# Mutating a nanobody against a bacterial DUF985 protein

The target is a DUF985 domain-containing protein from bacteria.

Target sequence: MGTTAEVFRSAHRVQVLDRNVERAALTAIYFLLTEREFSRWHRVDSDEIWHYHEGDAIELLLFDDQGLRRMSLGPVERATRSTIVVPAGTWQAARSTGAYTLVGCAVGPGFEFADFSLAVDRPDIATRIADAGPDPARFI

Starting nanobody, numbered sequentially along the chain: EVQLVESGGGLVQPGRSLTLSCAASGFDIRFVILGWYRQAPGKQRELVAAIYFEEINYADSVKGRFTISRDNAKNSIYLQMNSLRPEDTALYYCAALDVALARPYWGQGTQVTVSS

Computed backbone of the complex, before any changes:
Amino acid sequence: MGTTAEVFRSAHRVQVLDRNVERAALTAIYFLLTEREFSRWHRVDSDEIWHYHEGDAIELLLFDDQGLRRMSLGPVERATRSTIVVPAGTWQAARSTGAYTLVGCAVGPGFEFADFSLAVDRPDIATRIADAGPDPARFI
Amino acid sequence: EVQLVESGGGLVQPGRSLTLSCAASGFDIRFVILGWYRQAPGKQRELVAAIYFEEINYADSVKGRFTISRDNAKNSIYLQMNSLRPEDTALYYCAALDVALARPYWGQGTQVTVSS
Repeated sequence: MGTTAEVFRSAHRVQVLDRNVERAALTAIYFLLTEREFSRWHRVDSDEIWHYHEGDAIELLLFDDQGLRRMSLGPVERATRSTIVVPAGTWQAARSTGAYTLVGCAVGPGFEFADFSLAVDRPDIATRIADAGPDPARFI
Repeated sequence: EVQLVESGGGLVQPGRSLTLSCAASGFDIRFVILGWYRQAPGKQRELVAAIYFEEINYADSVKGRFTISRDNAKNSIYLQMNSLRPEDTALYYCAALDVALARPYWGQGTQVTVSS
């Protein structure tokens, strides 16, 4: 297992109208991404904010109806973004570009397992990502 | 090393009960998504029940009959299966999901057979 800690789960509950479910208003984790690990292709049904904290930049890959996008999350002084939003329903994958990156991820409405999907379990999505090239396919 | 070891499977008659256990090692079960999946011959593996912090989810086909629980002191989860039916016959897997890495870990499975 990687190094992950949930640092916040809101006691406020909200109704998610388009999905007719109840969720915590906000959840947040910190995790460490090392060069030996990567975040595999997954999708969350809520908006997710990535916050850079320390280390080398992260290459964040996004995939949706518009295809593959690549973004760099890193220190402000390198003209990289230190905050990136992954909209609800967007497939995402990530790696550190060096020895390690410490990041925060916040999800609103808050994260529950029911909101989480893996590309490896979705042959249609896995095929589309693999068709985008061998590099993005590595994260399946 | 992450390990998940299921136990408690067996052959039972319809209408009877069975309890599955999953002992986890190499990680703290409080901070991951844990669940039970099952796979019948010729069918796709399906979610039966999952637990994460205070969230518990069940497949519709088992609601009211099956109960997932967690014992943090024993680093274990359980599946209480009541009112068993022949359709519940499957290989039952314990699974853990590292959410940040989007990486699942699977046990070897324990067979549950429900027949007269």

Every structure here is computed rather than measured, as is every gain, loss or lack of change.

## 1. What happens with Y to K at position 52 and L to N at position 101?

The modelled interaction gets much weaker. In the starting nanobody, Y52 in the CDR2 loop rests against the target's F111. L101 in CDR3 touches the target's G2 and E37, and its backbone hydrogen-bonds to that of R40.

The variant cannot be placed reliably on the target. Both mutations replace largely hydrophobic side chains with polar ones, which may spoil the packing, but their effects cannot be separated. The starting design remains the current lead.

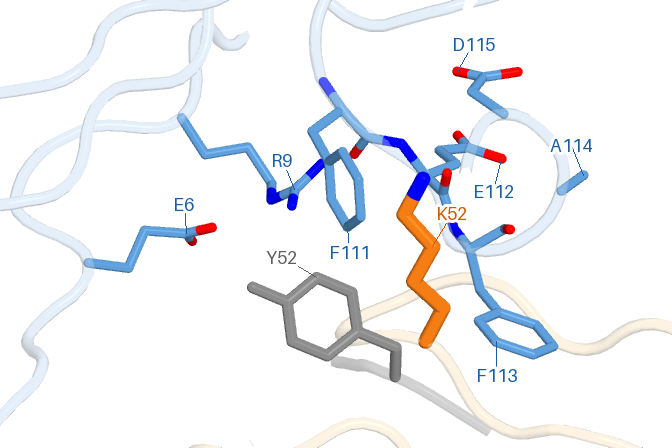
Y to K at position 52, overlaid on the earlier pose near target F111, E112 and F113, with the old side chain gray, the new one orange and target residues blue. Throughout, dashed lines are the polar contacts of just the one model drawn; only those that persist from model to model count as bonds in the text.

## 2. How does L to F at position 97 fare?

By the model, this variant is far less likely to bind, and it is dropped. L97 in CDR3 nestles against a hydrophobic patch formed by the target's F113, F116 and L118. With phenylalanine, no dependable pose emerges. The ring is hydrophobic too, so its greater bulk and rigid shape are the likely problem.

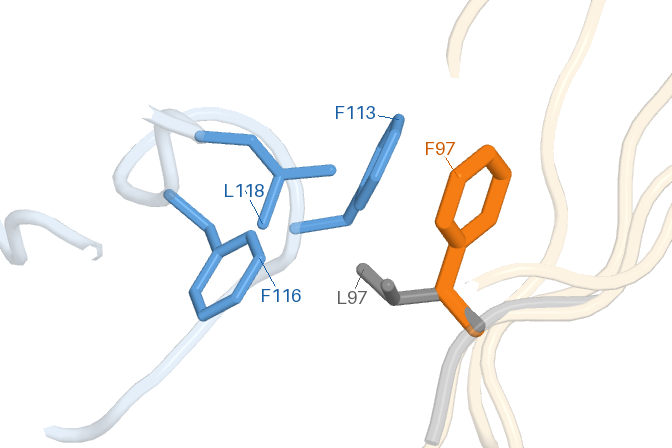
L to F at position 97, overlaid on the earlier pose beside target F113, F116 and L118.

## 3. What does F to S at position 53 do?

It strengthens the modelled interaction, and the variant becomes the current lead. F53 in CDR2 leans on the target's E6, whereas serine hydrogen-bonds to both E6 and R9 and also packs against R9. A small hydroxyl group seems to suit this charged surface better than an aromatic ring.

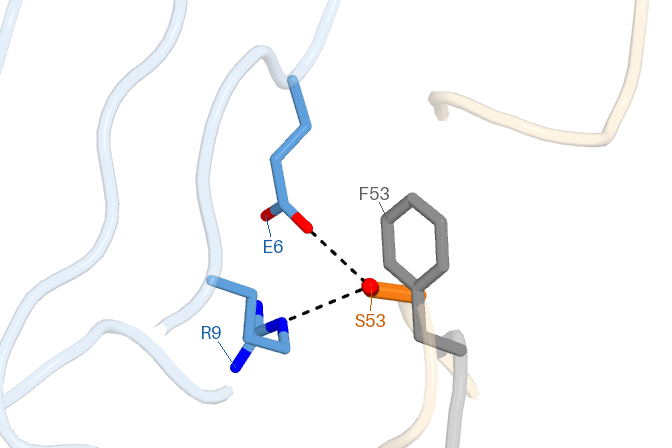
F to S at position 53, with target E6 and R9.

## 4. What comes of P to Q at position 104?

Predicted binding stays about the same, so proline is kept. P104 in CDR3 sits against the target's L118, which glutamine only grazes. Elsewhere, the nanobody's N57 loses a hydrogen bond to the target's E112. Neither contact appears decisive in this setting.

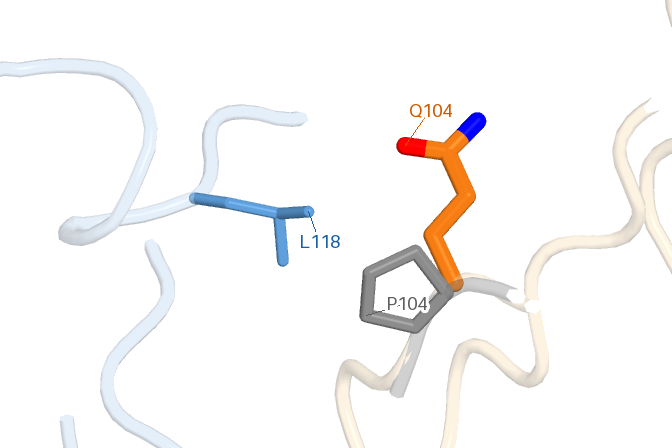
P to Q at position 104, next to target L118.

## 5. What is the effect of V to G at position 99?

Binding becomes much less likely, by the model. V99 in CDR3 lies against the target's F111, and the glycine variant finds no convincing placement. Glycine removes a hydrophobic side chain and makes the backbone more flexible, either of which could unsettle the loop. Valine stays.

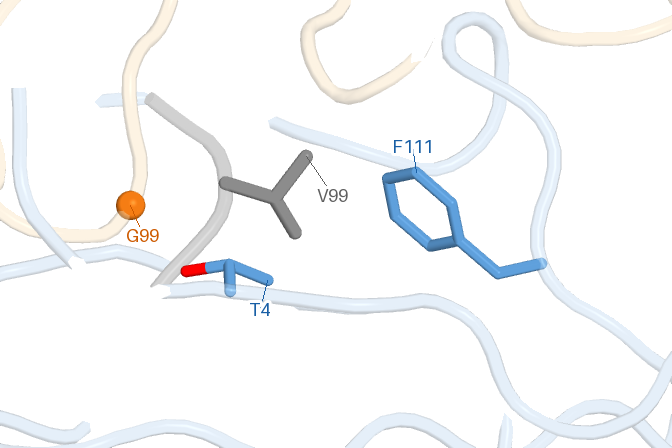
V to G at position 99, overlaid on the earlier pose near target T4 and F111.

## 6. What about A to Y at position 100 with L to W at position 101?

The pair greatly weakens the modelled interaction and is discarded. In the current lead, A100 touches the target's F31 and hydrogen-bonds through its backbone to S39. The neighbouring L101 meets the target's E37 and pairs backbone to backbone with R40.

With both aromatic residues in place, the pose is uncertain. Their bulk may keep CDR3 too far away to form those bonds, though either mutation could be responsible.

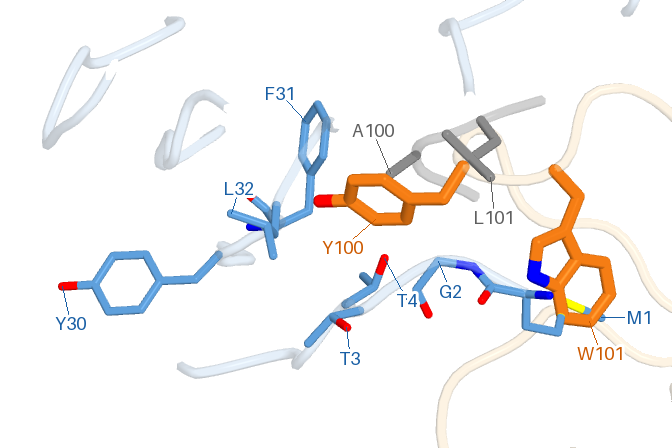
A to Y at position 100 and L to W at position 101, overlaid on the earlier pose near target M1 to T4 and F31.

## 7. Where does I to V at position 33 take the design?

The variant is more likely to bind, by the model, and takes over as the current lead. I33 in CDR1 contacts the target's F111 and F113, while the shorter valine reaches only F113. Losing a contact does not explain the gain, although a smaller side chain might fit more comfortably beside these rings.

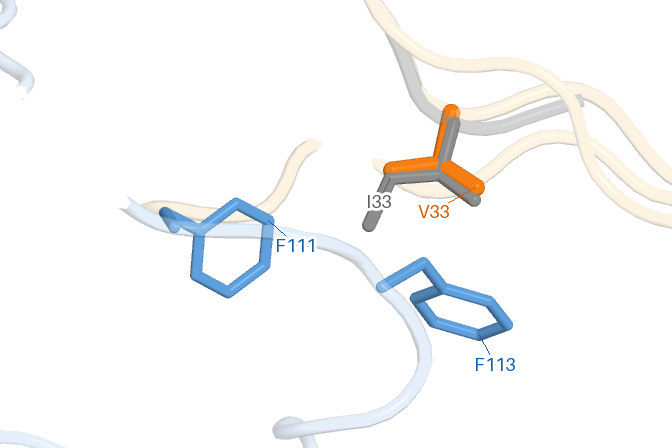
I to V at position 33, with target F111 and F113.

## 8. How does E to Q at position 55 play out?

The modelled interaction gets weaker, so glutamate stays. E55 in CDR2 forms salt bridges with the target's R9 and R13, despite lying near the negatively charged E112. Glutamine still touches E112 but gives up the salt bridges. Hydrogen bonds from nanobody S53 to target R9 and from nanobody N57 to target E112 also disappear. Attraction to the arginines apparently outweighs the nearby repulsion.

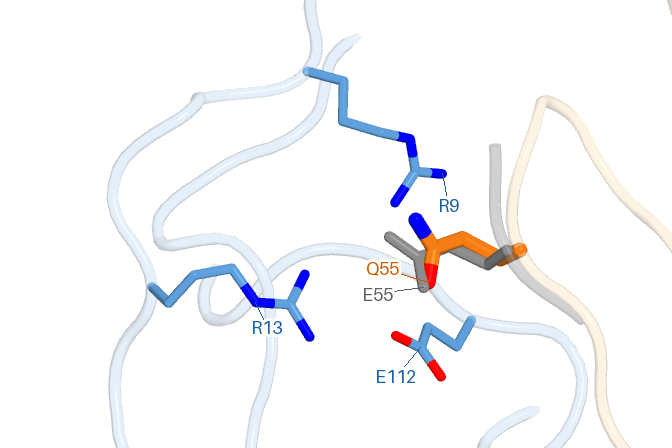
E to Q at position 55, among target R9, R13 and E112.

## 9. What follows from A to L at position 100?

There is little change in predicted binding, and the current lead keeps alanine. Leucine preserves the contact with the target's F31 and the backbone bond to S39, and also reaches the target's W50. Nearby, nanobody L97 trades target F113 for L118, and nanobody D98 picks up target G2. There seems to be room for leucine, but no net reward for filling it.

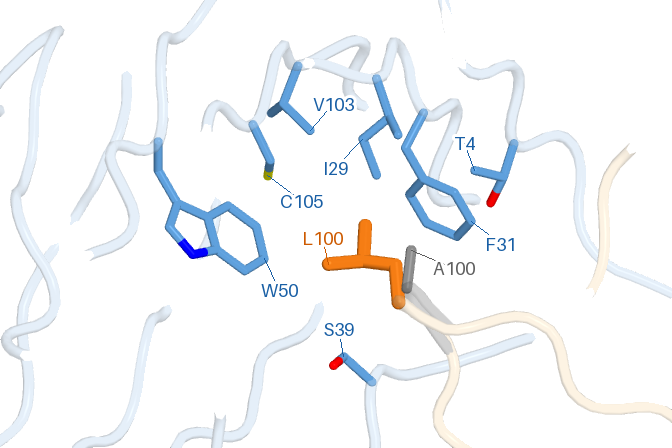
A to L at position 100, with target residues including F31, S39 and W50.

## 10. And A to G at position 100?

The modelled interaction becomes far weaker, and the variant is set aside. Alanine's contacts with the target's F31 and S39 vanish, leaving glycine without a consistent partner. The pose shifts, and the nanobody's F27, V32 and Y105 all lose touch with the target's M1. In this design, alanine may be helping to hold CDR3 in position.

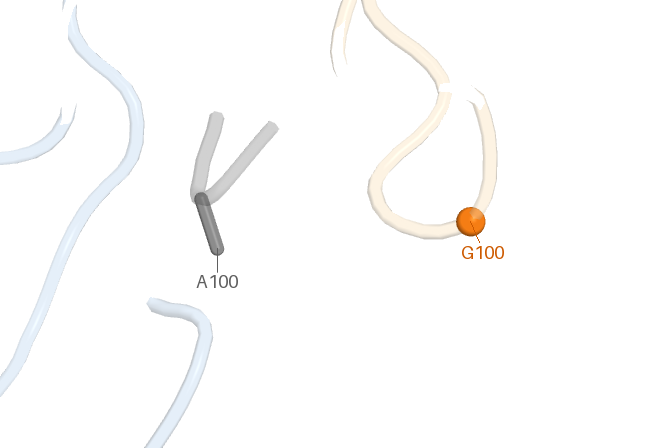
A to G at position 100, with the old nanobody overlaid on the new pose and no target residue near enough to draw.

## 11. What does R to N at position 103 bring?

By the model, the variant is about as likely to bind as the current lead, which stays in place. R103 in CDR3 lies against the target's R40, putting positive charges close together. Asparagine removes that repulsion, keeps the contact and adds a hydrogen bond to R40, while nanobody L97 moves from target F113 to L118. The local chemistry looks friendlier, and the contacts do not show why no gain follows.

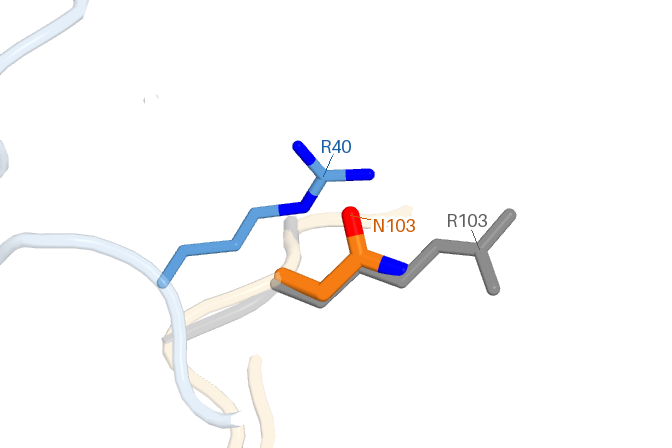
R to N at position 103, beside target R40.

## 12. What happens with V to F at position 32 and A to G at position 100?

Together they make the modelled interaction stronger, and both pass into the current lead. V32 in CDR1 touches only the target's M1, while phenylalanine extends to G2. G100 loses alanine's contact with target F31 but retains the backbone bond to S39. Nanobody D98 gains packing and a hydrogen bond with target T3, and nanobody V99 reaches target T4, although nanobody Y105 leaves target M1.

The same glycine alone is strongly unfavorable in variant 10, so F32 makes the difference here. A firmer hold on the target's N-terminus may let the loop tolerate glycine. F32 is not tested alone, so whether glycine adds anything is unknown.

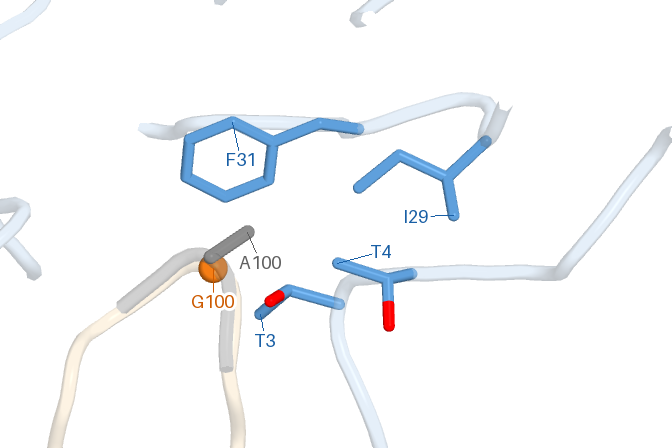
A to G at position 100 in the double mutant, with target T3, T4, I29 and F31.

## 13. How does the design respond to R to E at position 103?

It is much less likely to bind, by the model, so arginine stays. In the current lead, R103 still lies against the target's R40 but also forms a salt bridge with E37. The glutamate variant has no trustworthy pose. Since neutral asparagine is tolerated in an earlier design, repulsion from target E37 is a likelier cause than the loss of arginine alone.

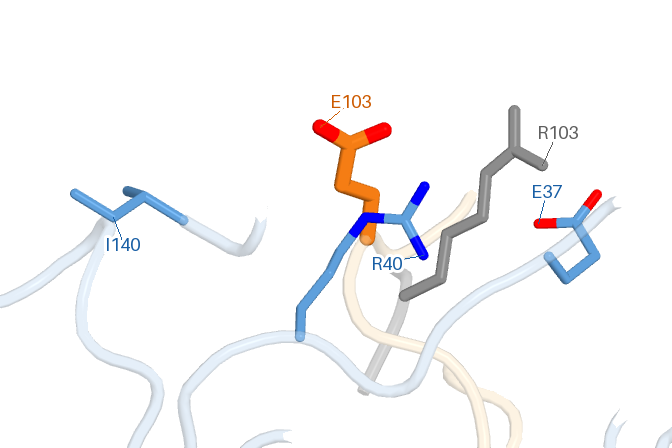
R to E at position 103, overlaid on the earlier pose near target E37, R40 and I140.

## 14. What results from D to F at position 98?

Predicted binding weakens sharply, and aspartate is retained. D98 in CDR3 sits against the target's T3, hydrogen-bonding to both its backbone and its side chain. With phenylalanine, the model cannot settle on a complex. The ring cannot make those bonds and may also crowd the target's N-terminus.

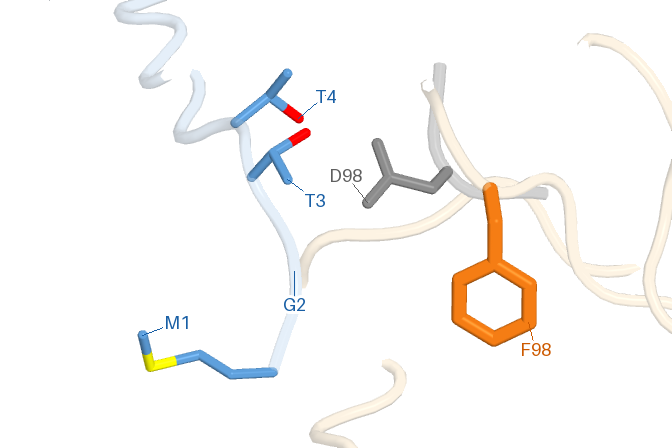
D to F at position 98, overlaid on the earlier pose beside target M1, G2, T3 and T4.

## 15. What does S to F at position 53 do?

Restoring the original residue makes the modelled interaction much weaker, so serine stays. Its hydrogen bonds to the target's E6 and R9 give way to simple contact with E6. The losses spread: nanobody F32 parts from target M1, nanobody E54 from target R9, and nanobody N57 loses its bond to target E112. Together with variant 3, this suggests that serine supports a wider polar network around CDR2.

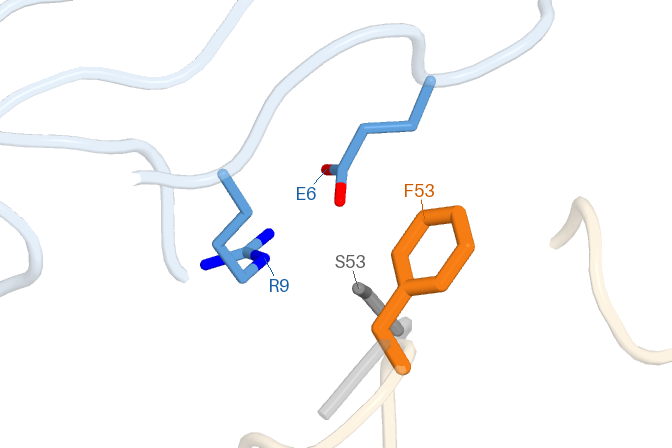
S to F at position 53, with target E6 and R9.

## What does this target want from a binder?

The best design is variant 12, which is far more likely to bind than the start, by the model. It carries V to F at position 32, I to V at position 33, F to S at position 53 and A to G at position 100.

Final sequence: EVQLVESGGGLVQPGRSLTLSCAASGFDIRFFVLGWYRQAPGKQRELVAAIYSEEINYADSVKGRFTISRDNAKNSIYLQMNSLRPEDTALYYCAALDVGLARPYWGQGTQVTVSS

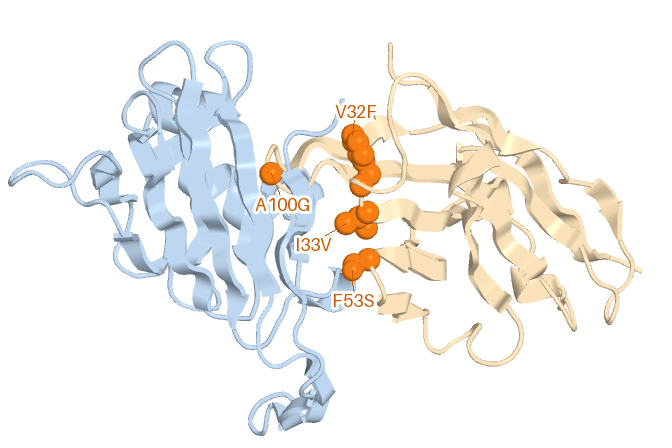
The final complex, with the target pale blue, the nanobody pale orange and side chains that differ from the start as orange spheres.

The predictions favor closely fitted hydrophobic cover for the target's F111, F113 and F116, supplied by the nanobody's V33, L47, A50, Y52, L97 and V99. Size matters, with valine preferred to isoleucine at 33 and leucine to phenylalanine at 97.

For the target's charged E6, R9 and R13, they favor a small hydrogen-bonding side chain at nanobody position 53 and a negative charge at 55. At the target's N-terminus, they favor the nanobody's aromatic F32, tested alongside G100, and hydrogen-bonding D98. The backbone at nanobody positions 100 and 101 is best kept within bonding reach of target S39 and R40.

The nanobody changes to avoid, by the model, are phenylalanine at 53, 97 or 98, glutamine at 55, glutamate at 103, glycine at 99, and glycine at 100 without F32. The predictions also disfavor the pairs K52 with N101 and Y100 with W101.